# Side-chain chemistry at a nanobody interface with an SMI1/KNR4 protein

The target is an SMI1/KNR4 family protein from Actinomycetes, possibly a single domain of it. The nanobody sits against a mostly helical site that mixes charged and hydrophobic side chains, with loops at its edges.

Target sequence: MPELFDDSDDDSDDDSDYCTGPPLDGDMVRRAEADLGVRLPRGYVEVLLLRNGGVPRHRCCPTTFPTSWAADHFEISAIRGIGGAWGIDSEAGGGSAYLVSEWGYPDIGVVIRDTPSGGHDTVMLDYSECGPEGEPAVAYVDEDRVPRRVADSFGEFIARLVPLGAFDGEG

Starting nanobody: QLQLVESGGGLVQAGGSLRLSCTASGSTPLMGWFRQGPGKEREFVAYITVDIGYTYYADSVKGRFTISRDNAKNTLYLQMNSLKSEDTAVYYCAAIEEETYNFDLVWGKGTRVTVSS

The two are predicted to dock like this:
């Protein structure tokens, strides 16, 4: 299994650092769950223990449906962490609750991808079928705001990601 | 408190193979292996995330060592192939104790691996 986060970056003014929060602790997780009204999937917490928000090394997700940006995939820029201005639990303009209310994403769960320019699309933990205490699916949400399932769990979603450029024909 | 019990260390010839085991007494989101060679500092070897199974390896062992887990037995493994003399070390199992607020790292007592020429 490849490295999850891109950690080969040593000296650039790397935009991925802006999305990384402080080292995760149990209080941060419990507070985020209380604020968001859900239980976060164990696989998501495990990823955040490695790095609390960041740009994954593999960041293209294949799809069987067209997206706003491609016929057969979408890209993610960063997986959102917990805490600070960029966390899923932020009360300011970076948090999941704000994005759902102000950008019109469906009220099905938690926005876990970095906010795209203009609010065109995102990726959400989708609790609509399992309830807030269950294991959420992962859904892609495009401009039509109709959630489309791309994985049955967060762990499956991570396993589906392929390298940047996999759809360019460069191999 | 989370406890870790390692086993499987021993003496092996260079080029040989050995499998280490570590059984955890309770739930943990993240487990790994570290090692400490003679006169050296403890160094990272590999880790695995328990639920999603993501693995990561130190460059010095990549391609030769495989970390894995049996979730039903709550047991972590390290399969070590193509062993070299520089792999001689005490190998420590480590895990995150999720019941503390700080997600503290817990260590086993270690198991000794000696690779002979």
């Amino acid at each position: 299994m490849p490295e999850l986060f891109d950690d080969s970056d040593d000296d650039s003014d790397d935009d991925s650092d802006y999305c990384t929060g402080p080292p995760l602790d149990g209080d941060m997780v419990r507070r985020a769950e209380a604020d968001l009204g859900v239980r976060l999937p164990r696989g998501y917490v495990e990823v955040l223990l490695l790095r609390n928000g960041g740009v994954p090394r593999h960041r293209c997700c294949p799809t069987t449906f067209p997206t706003s940006w491609a016929a057969d995939h979408f890209e993610i820029s960063a997986i959102r962490g917990i805490g600070g201005a960029w966390g899923i639990d932020s009360e300011a303009g970076g948090g999941s609750a704000y994005l759902v209310s102000e950008w019109g994403y469906p009220d099905i769960g938690v926005v876990i991808r970095d906010t795209p320019s203009g609010g065109h699309d995102t990726v959400m933990l989708d609790y609509s079928e399992c309830g807030p205490e269950g294991e959420p699916a992962v859904a892609y949400v495009d401009e039509d705001r109709v959630p489309r399932r791309v994985a049955d769990s967060f762990g499956e979603f991570i396993a589906r990601l392929v390298p940047l450029g996999a759809f360019d024909g460069e191999g | 408190q989370l406890q870790l019990v390692e086993s499987g260390g021993g003496l092996v010839q260079a080029g040989g193979s050995l499998r280490l085991s570590c059984t955890a007494s309770g739930s943990t989101p993240l487990m790994g292996w570290f090692r400490q060679g003679p006169g050296k500092e403890r160094e990272f070897v590999a880790y695995i995330t328990v639920d999603i199974g993501y693995t990561y390896y130190a460059d010095s062992v990549k391609g030769r060592f495989t970390i894995s887990r049996d979730n039903a037995k709550n047991t972590l493994y390290l399969q070590m192939n193509s062993l070299k003399s520089e792999d001689t070390a005490v190998y420590y199992c480590a895990a995150i104790e999720e019941e503390t607020y700080n997600f503290d790292l817990v260590w086993g007592k270690g198991t000794r691996v000696t690779v002979s020429s």

Every structure and every effect on binding described here is computed, with no experimental measurement behind it. Residues are numbered sequentially along each chain, without an antibody numbering scheme. Each variant puts one mutation into the running best nanobody and is compared with it.

## The rim and the central helix

Y54T replaces a tyrosine that lies against the target's Glu3 and Leu4 and hydrogen bonds to their backbone. Predicted binding is reduced. The model cannot place this variant reliably, so its contacts are unknown, but threonine may be too short to reach the target's N-terminal segment.

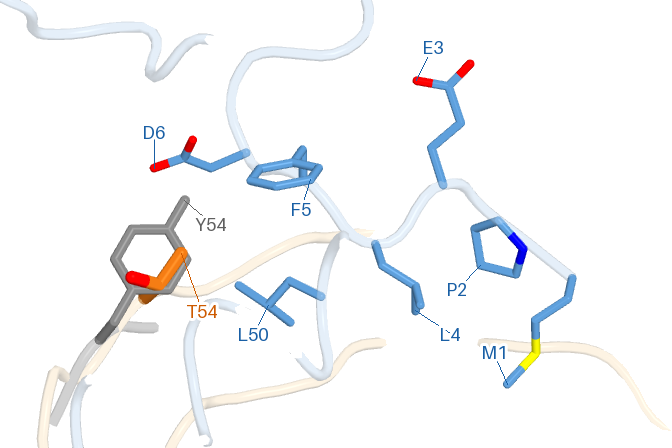
Y54T, with the old side chain in gray, the new one in orange, and target residues Met1 through Asp6 and Leu50 in blue. Here and below, any dashes link polar atoms that lie close in one sampled model; the text goes by what most predictions agree on, which may be fewer bonds.

Y101K changes a tyrosine that touches target Asp27 and Arg30 and shares a backbone hydrogen bond with target Gly26. Predicted binding is essentially unchanged, and the tyrosine stays. Lysine keeps the backbone bond and forms a salt bridge with Asp27, which may make up for the lost Arg30 contact.

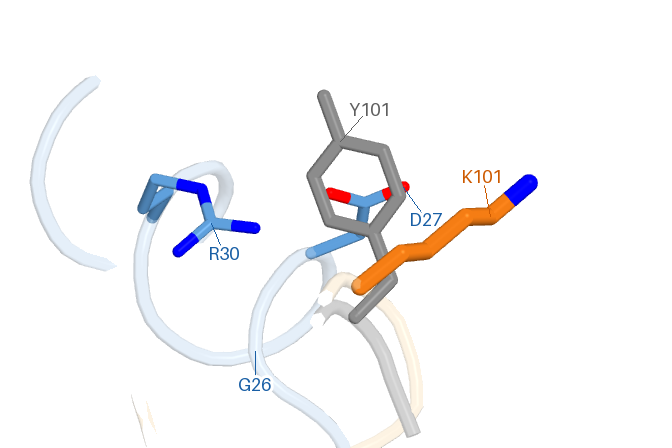
Y101K beside target Gly26, Asp27 and Arg30.

The nanobody's Ile52 rests against target Gly43 and Gly155, with its backbone hydrogen bonded to target Glu46. I52K is predicted to weaken binding greatly, and no trustworthy pose emerges. Glycines let a neighbor come close to the backbone, so this spot probably suits a compact hydrophobic group better than a long, charged one that needs water.

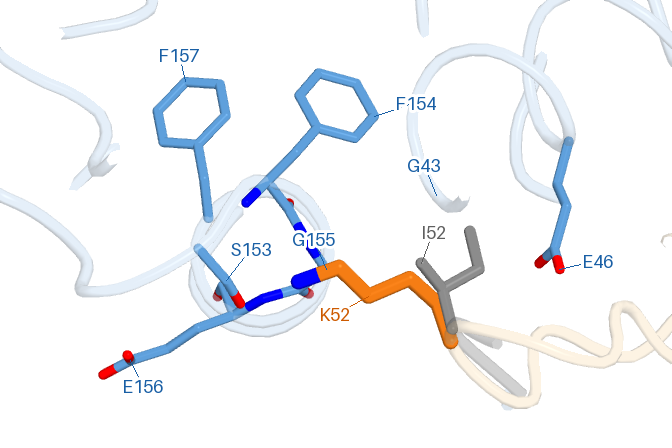
I52K laid onto the earlier design's pose, near target Gly43, Glu46, Phe154 and Gly155.

P29L replaces a proline in contact with target Glu46 and Leu49. Predicted binding is improved, and this variant becomes the running best. Leucine keeps both partners and also reaches target Arg42. Fuller coverage of the helix is the likely benefit, although the loops also adjust: hydrogen bonds from nanobody Ser27 and Tyr101 disappear, while nanobody Ile52 gains contact with target Val47.

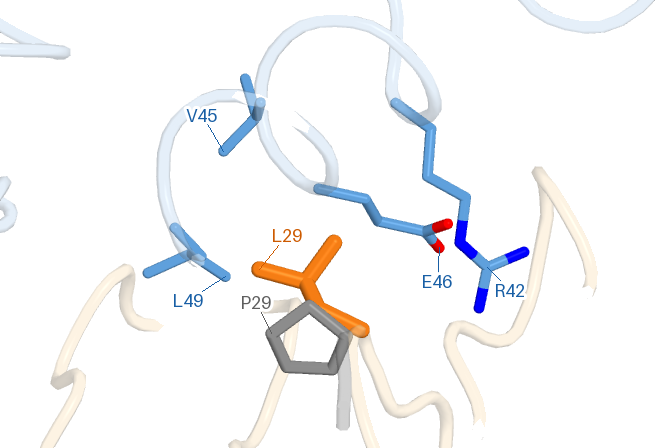
P29L with target Arg42, Val45, Glu46 and Leu49.

Next door, L30Y enlarges a leucine that only grazes target Leu50. The mutation is expected to hurt binding. Tyrosine does settle against Leu50, but nanobody Thr49 loses its own contact with that residue. The ring may simply displace a useful neighbor.

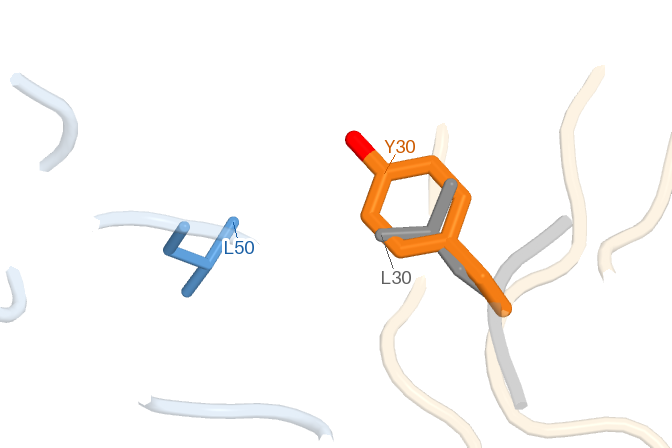
L30Y next to target Leu50.

## CDR3 and the surface beneath it

Phe103, in the nanobody's third binding loop (CDR3), covers a patch made of target Leu24, Asp25, Gly26, Val29 and Leu49. With F103N, predicted binding is weaker. Asparagine hydrogen bonds to the Leu24 backbone but gives up the broad contact. A small amide seems a poor substitute for a ring that shields nonpolar surface from water.

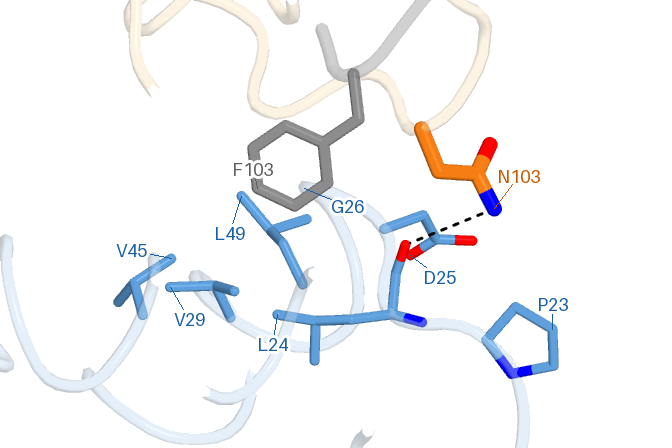
F103N among target residues including Leu24, Asp25, Gly26, Val29 and Leu49.

F103V exchanges the same ring, spanning the same patch, for a small hydrophobic side chain. By the model, this variant is less likely to bind. Valine reaches only target Asp25, which suggests that the position needs size as well as nonpolar character.

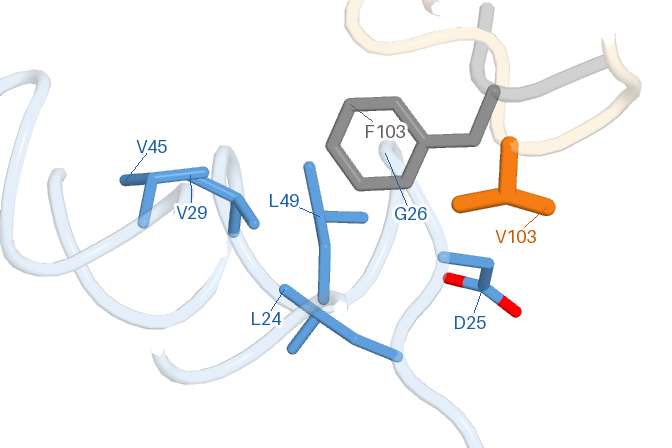
F103V with target Leu24, Asp25, Gly26, Val29, Val45 and Leu49.

E98D shortens a glutamate that lies against target Arg42 and forms a salt bridge with it. The mutation is predicted to strengthen binding, and it joins P29L in the running best. Aspartate makes the same interactions, so the contacts do not explain the gain. One possibility is that a shorter side chain gives up less freedom when it pairs with the arginine.

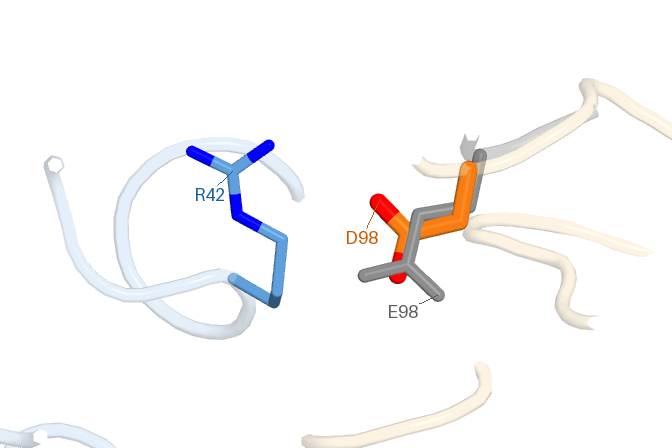
E98D beside target Arg42.

## Around the target's Glu46 and N terminus

L29Q puts an amide in place of the leucine lying across target Arg42, Glu46 and Leu49. Predicted binding is reduced. Glutamine still touches Arg42 and Glu46 and adds a hydrogen bond to the Arg42 backbone, but it loses Leu49. That nonpolar contact appears to be worth more than the new bond.

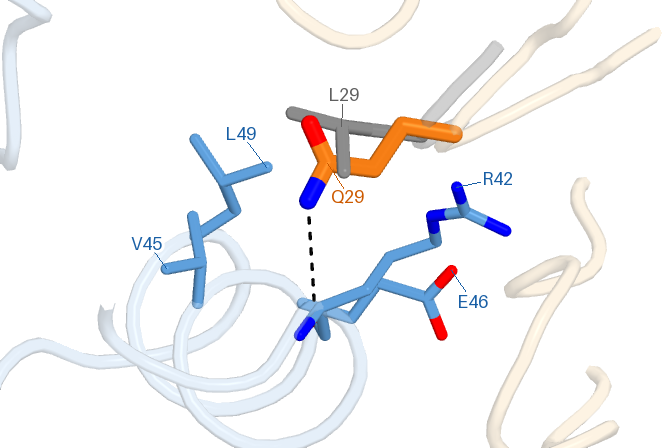
L29Q with target Arg42, Val45, Glu46 and Leu49.

D51N neutralizes an aspartate that touches target Gly43 and hydrogen bonds to its backbone. The aspartate's own backbone bonds to target Glu46, leaving the negative charges close together. Predicted binding is stronger, and D51N is carried forward. Asparagine keeps the backbone bond to Glu46, adds a side-chain hydrogen bond to it, and lies against both it and target Arg42. Relief of charge repulsion is the likely reason.

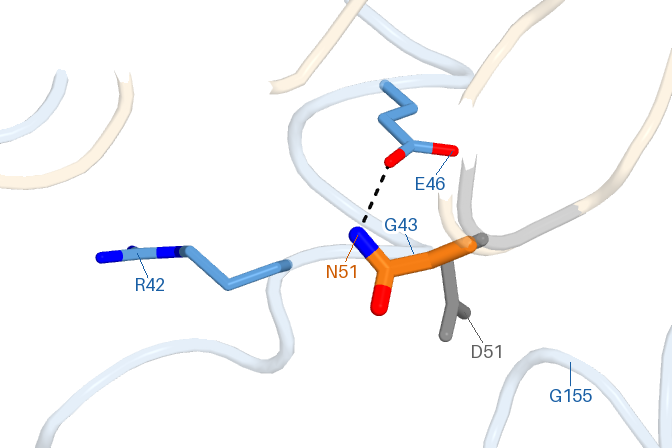
D51N near target Arg42, Gly43, Glu46 and Gly155.

In the running best, nanobody Tyr54 now leans on target Met1. Y54L leaves predicted binding about the same and is not kept. Leucine merely brushes target Leu50, so the Met1 contact seems to matter little. Leucine's greater bulk may explain why it is tolerated where threonine is not, but the two mutations start from different designs with different tyrosine contacts.

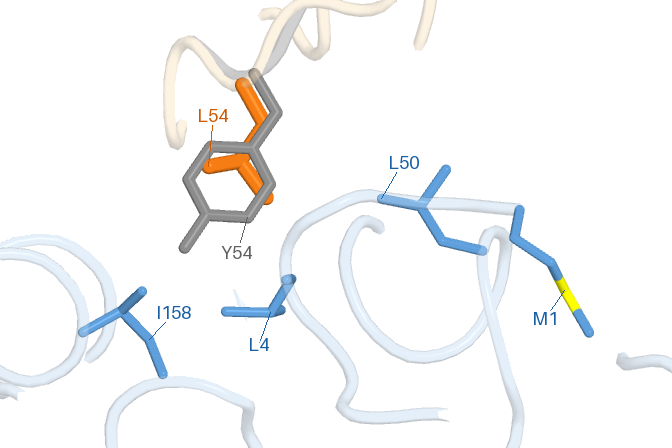
Y54L with target Met1, Leu4, Leu50 and Ile158.

L29N gives a short polar side chain to the position where leucine spans target Arg42, Glu46 and Leu49. Predicted binding is much weaker. Asparagine loses Arg42 and makes only glancing contact with the others. Taken with proline and glutamine, this suggests that the position needs both reach and hydrophobicity, and asparagine offers neither.

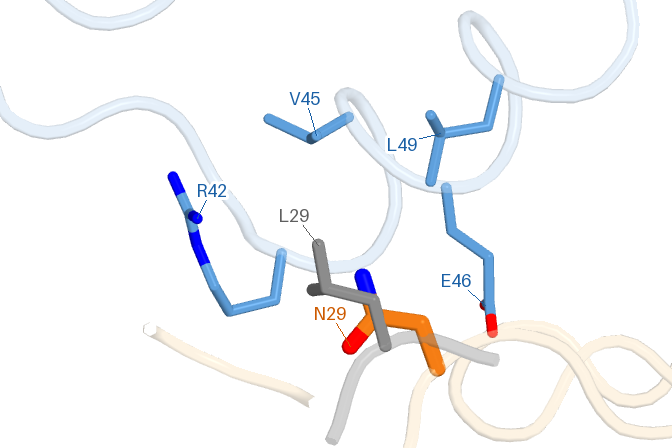
L29N facing target Arg42, Val45, Glu46 and Leu49.

## CDR3 and its charged surroundings

E99D shortens a glutamate that forms a salt bridge with target Arg39. The model shows no real change in binding, so Glu99 remains. Aspartate pairs with both Arg39 and target Arg42. The added bridge may be worth little because nanobody Asp98 already engages Arg42.

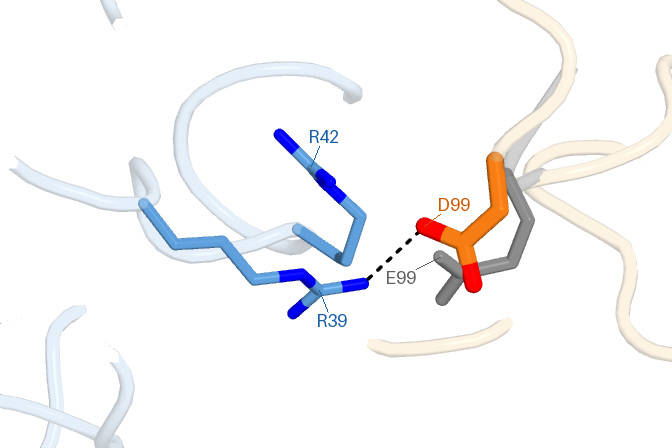
E99D with target Arg39 and Arg42.

Nanobody Tyr101 now lies along target Gly26, Val29, Arg30 and Glu33, and hydrogen bonds to Glu33. Y101N is predicted to weaken binding. Asparagine makes backbone hydrogen bonds with target Gly26 and Asp27, touches Asp27 and bonds to Arg30, but it no longer reaches Val29 or Glu33. These nearby polar contacts apparently cannot replace those of the longer side chain.

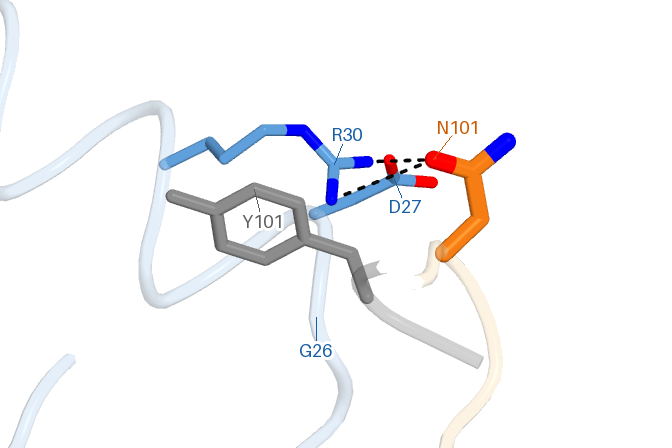
Y101N, with the old binder laid onto the new pose, near target Gly26, Asp27 and Arg30.

F103H puts a smaller, polar ring where phenylalanine covers target Leu24, Asp25, Gly26, Val29, Val45 and Leu49. The variant is far less likely to bind, by the model. Histidine instead touches target Pro23 and hydrogen bonds to the Leu49 backbone, and contacts shift along the rest of CDR3. Aromaticity alone seems insufficient for this patch, and the loop's rearrangement may add to the cost.

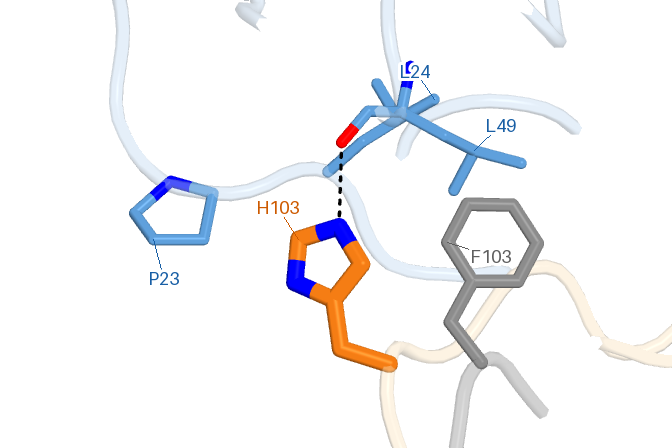
F103H, with the old binder laid onto the new pose, near target Pro23, Leu24 and Leu49.

## Along the target's helices

N51Y replaces the asparagine that touches target Arg42 and Glu46 and hydrogen bonds to Glu46 through both backbone and side chain. Predicted binding is about unchanged, and Asn51 stays. Tyrosine keeps the backbone bond, loses the side-chain bond and lies across target Arg42, Gly43 and Glu46. That such different neutral residues fare alike supports the idea that avoiding a negative charge matters most here.

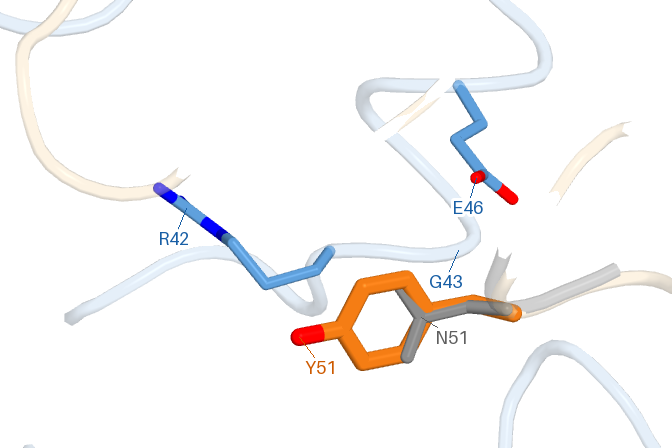
N51Y beside target Arg42, Gly43 and Glu46.

Y101F removes the hydroxyl from the tyrosine that contacts target Gly26, Val29 and Arg30 and hydrogen bonds to target Glu33. This is expected to hurt binding. Phenylalanine retains Arg30 and makes backbone bonds with target Gly26 and Asp27, but loses Val29 and Glu33. A reading that fits lysine and asparagine too is that position 101 benefits from a long side chain whose polar tip reaches an acidic target residue.

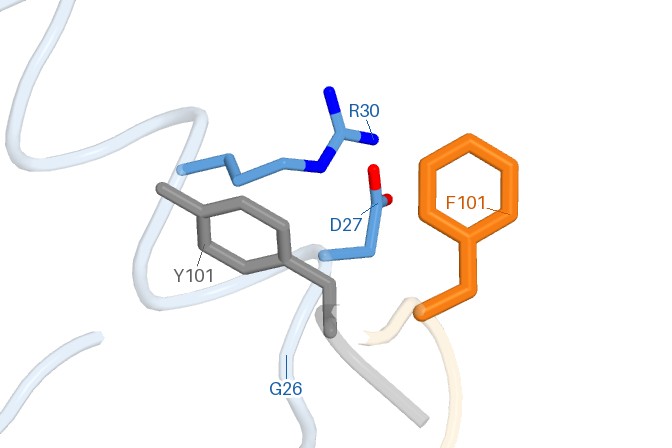
Y101F, with the old binder laid onto the new pose, near target Gly26, Asp27 and Arg30.

V50Y enlarges a valine that meets the target through a hydrogen bond from its backbone to Glu46. Predicted binding is reduced. Tyrosine preserves that bond and adds no contact of its own. Elsewhere, nanobody Thr49 gains a hydrogen bond to target Glu46, while nanobody Asp98 loses its salt bridge with target Arg42. The cost may therefore be indirect, with the bulky ring disturbing nearby loops.

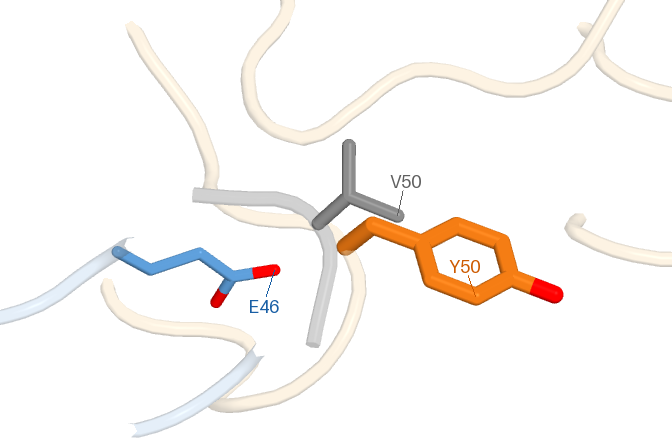
V50Y next to target Glu46.

## The interface as a whole

The overall best design carries P29L, D51N and E98D, and its predicted binding is much stronger than that of the starting nanobody. Its interface is modeled with confidence.

Final nanobody: QLQLVESGGGLVQAGGSLRLSCTASGSTLLMGWFRQGPGKEREFVAYITVNIGYTYYADSVKGRFTISRDNAKNTLYLQMNSLKSEDTAVYYCAAIEDETYNFDLVWGKGTRVTVSS

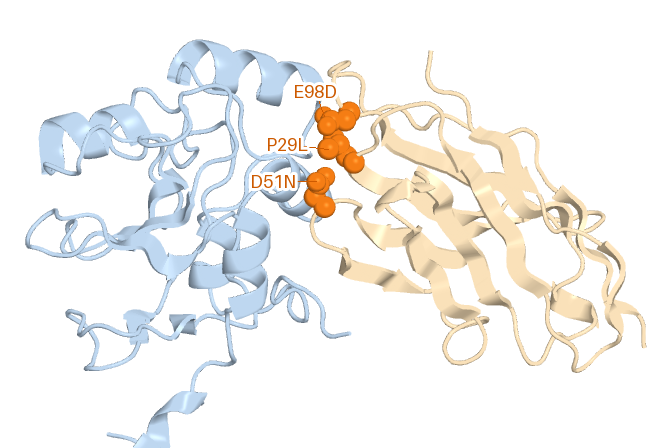
The final complex, with the target in pale blue, the nanobody in pale orange, and the side chains changed by P29L, D51N and E98D as orange spheres.

The predictions favor a binder organized around target Glu46, which takes hydrogen bonds from the backbone of nanobody residues 50 to 52. In that stretch they prefer valine to a bulky ring at 50, a neutral residue at 51, and isoleucine to lysine at 52. They also favor substantial nonpolar side chains next to target Leu49, namely leucine at nanobody position 29 and phenylalanine at 103.

Around this core, the model prefers aspartate at nanobody position 98, facing target Arg39 and Arg42, and accepts either acidic residue at 99. At 101 it favors a long side chain with a polar tip, such as tyrosine reaching target Glu33. Position 54 tolerates tyrosine or leucine.

The changes to avoid, by these predictions, are a negative charge beside target Glu46, polar or undersized residues at nanobody positions 29 and 103, threonine at 54, and tyrosine at 30 or 50. On this surface, a new hydrogen bond is not expected to repay the loss of a well-fitted hydrophobic contact.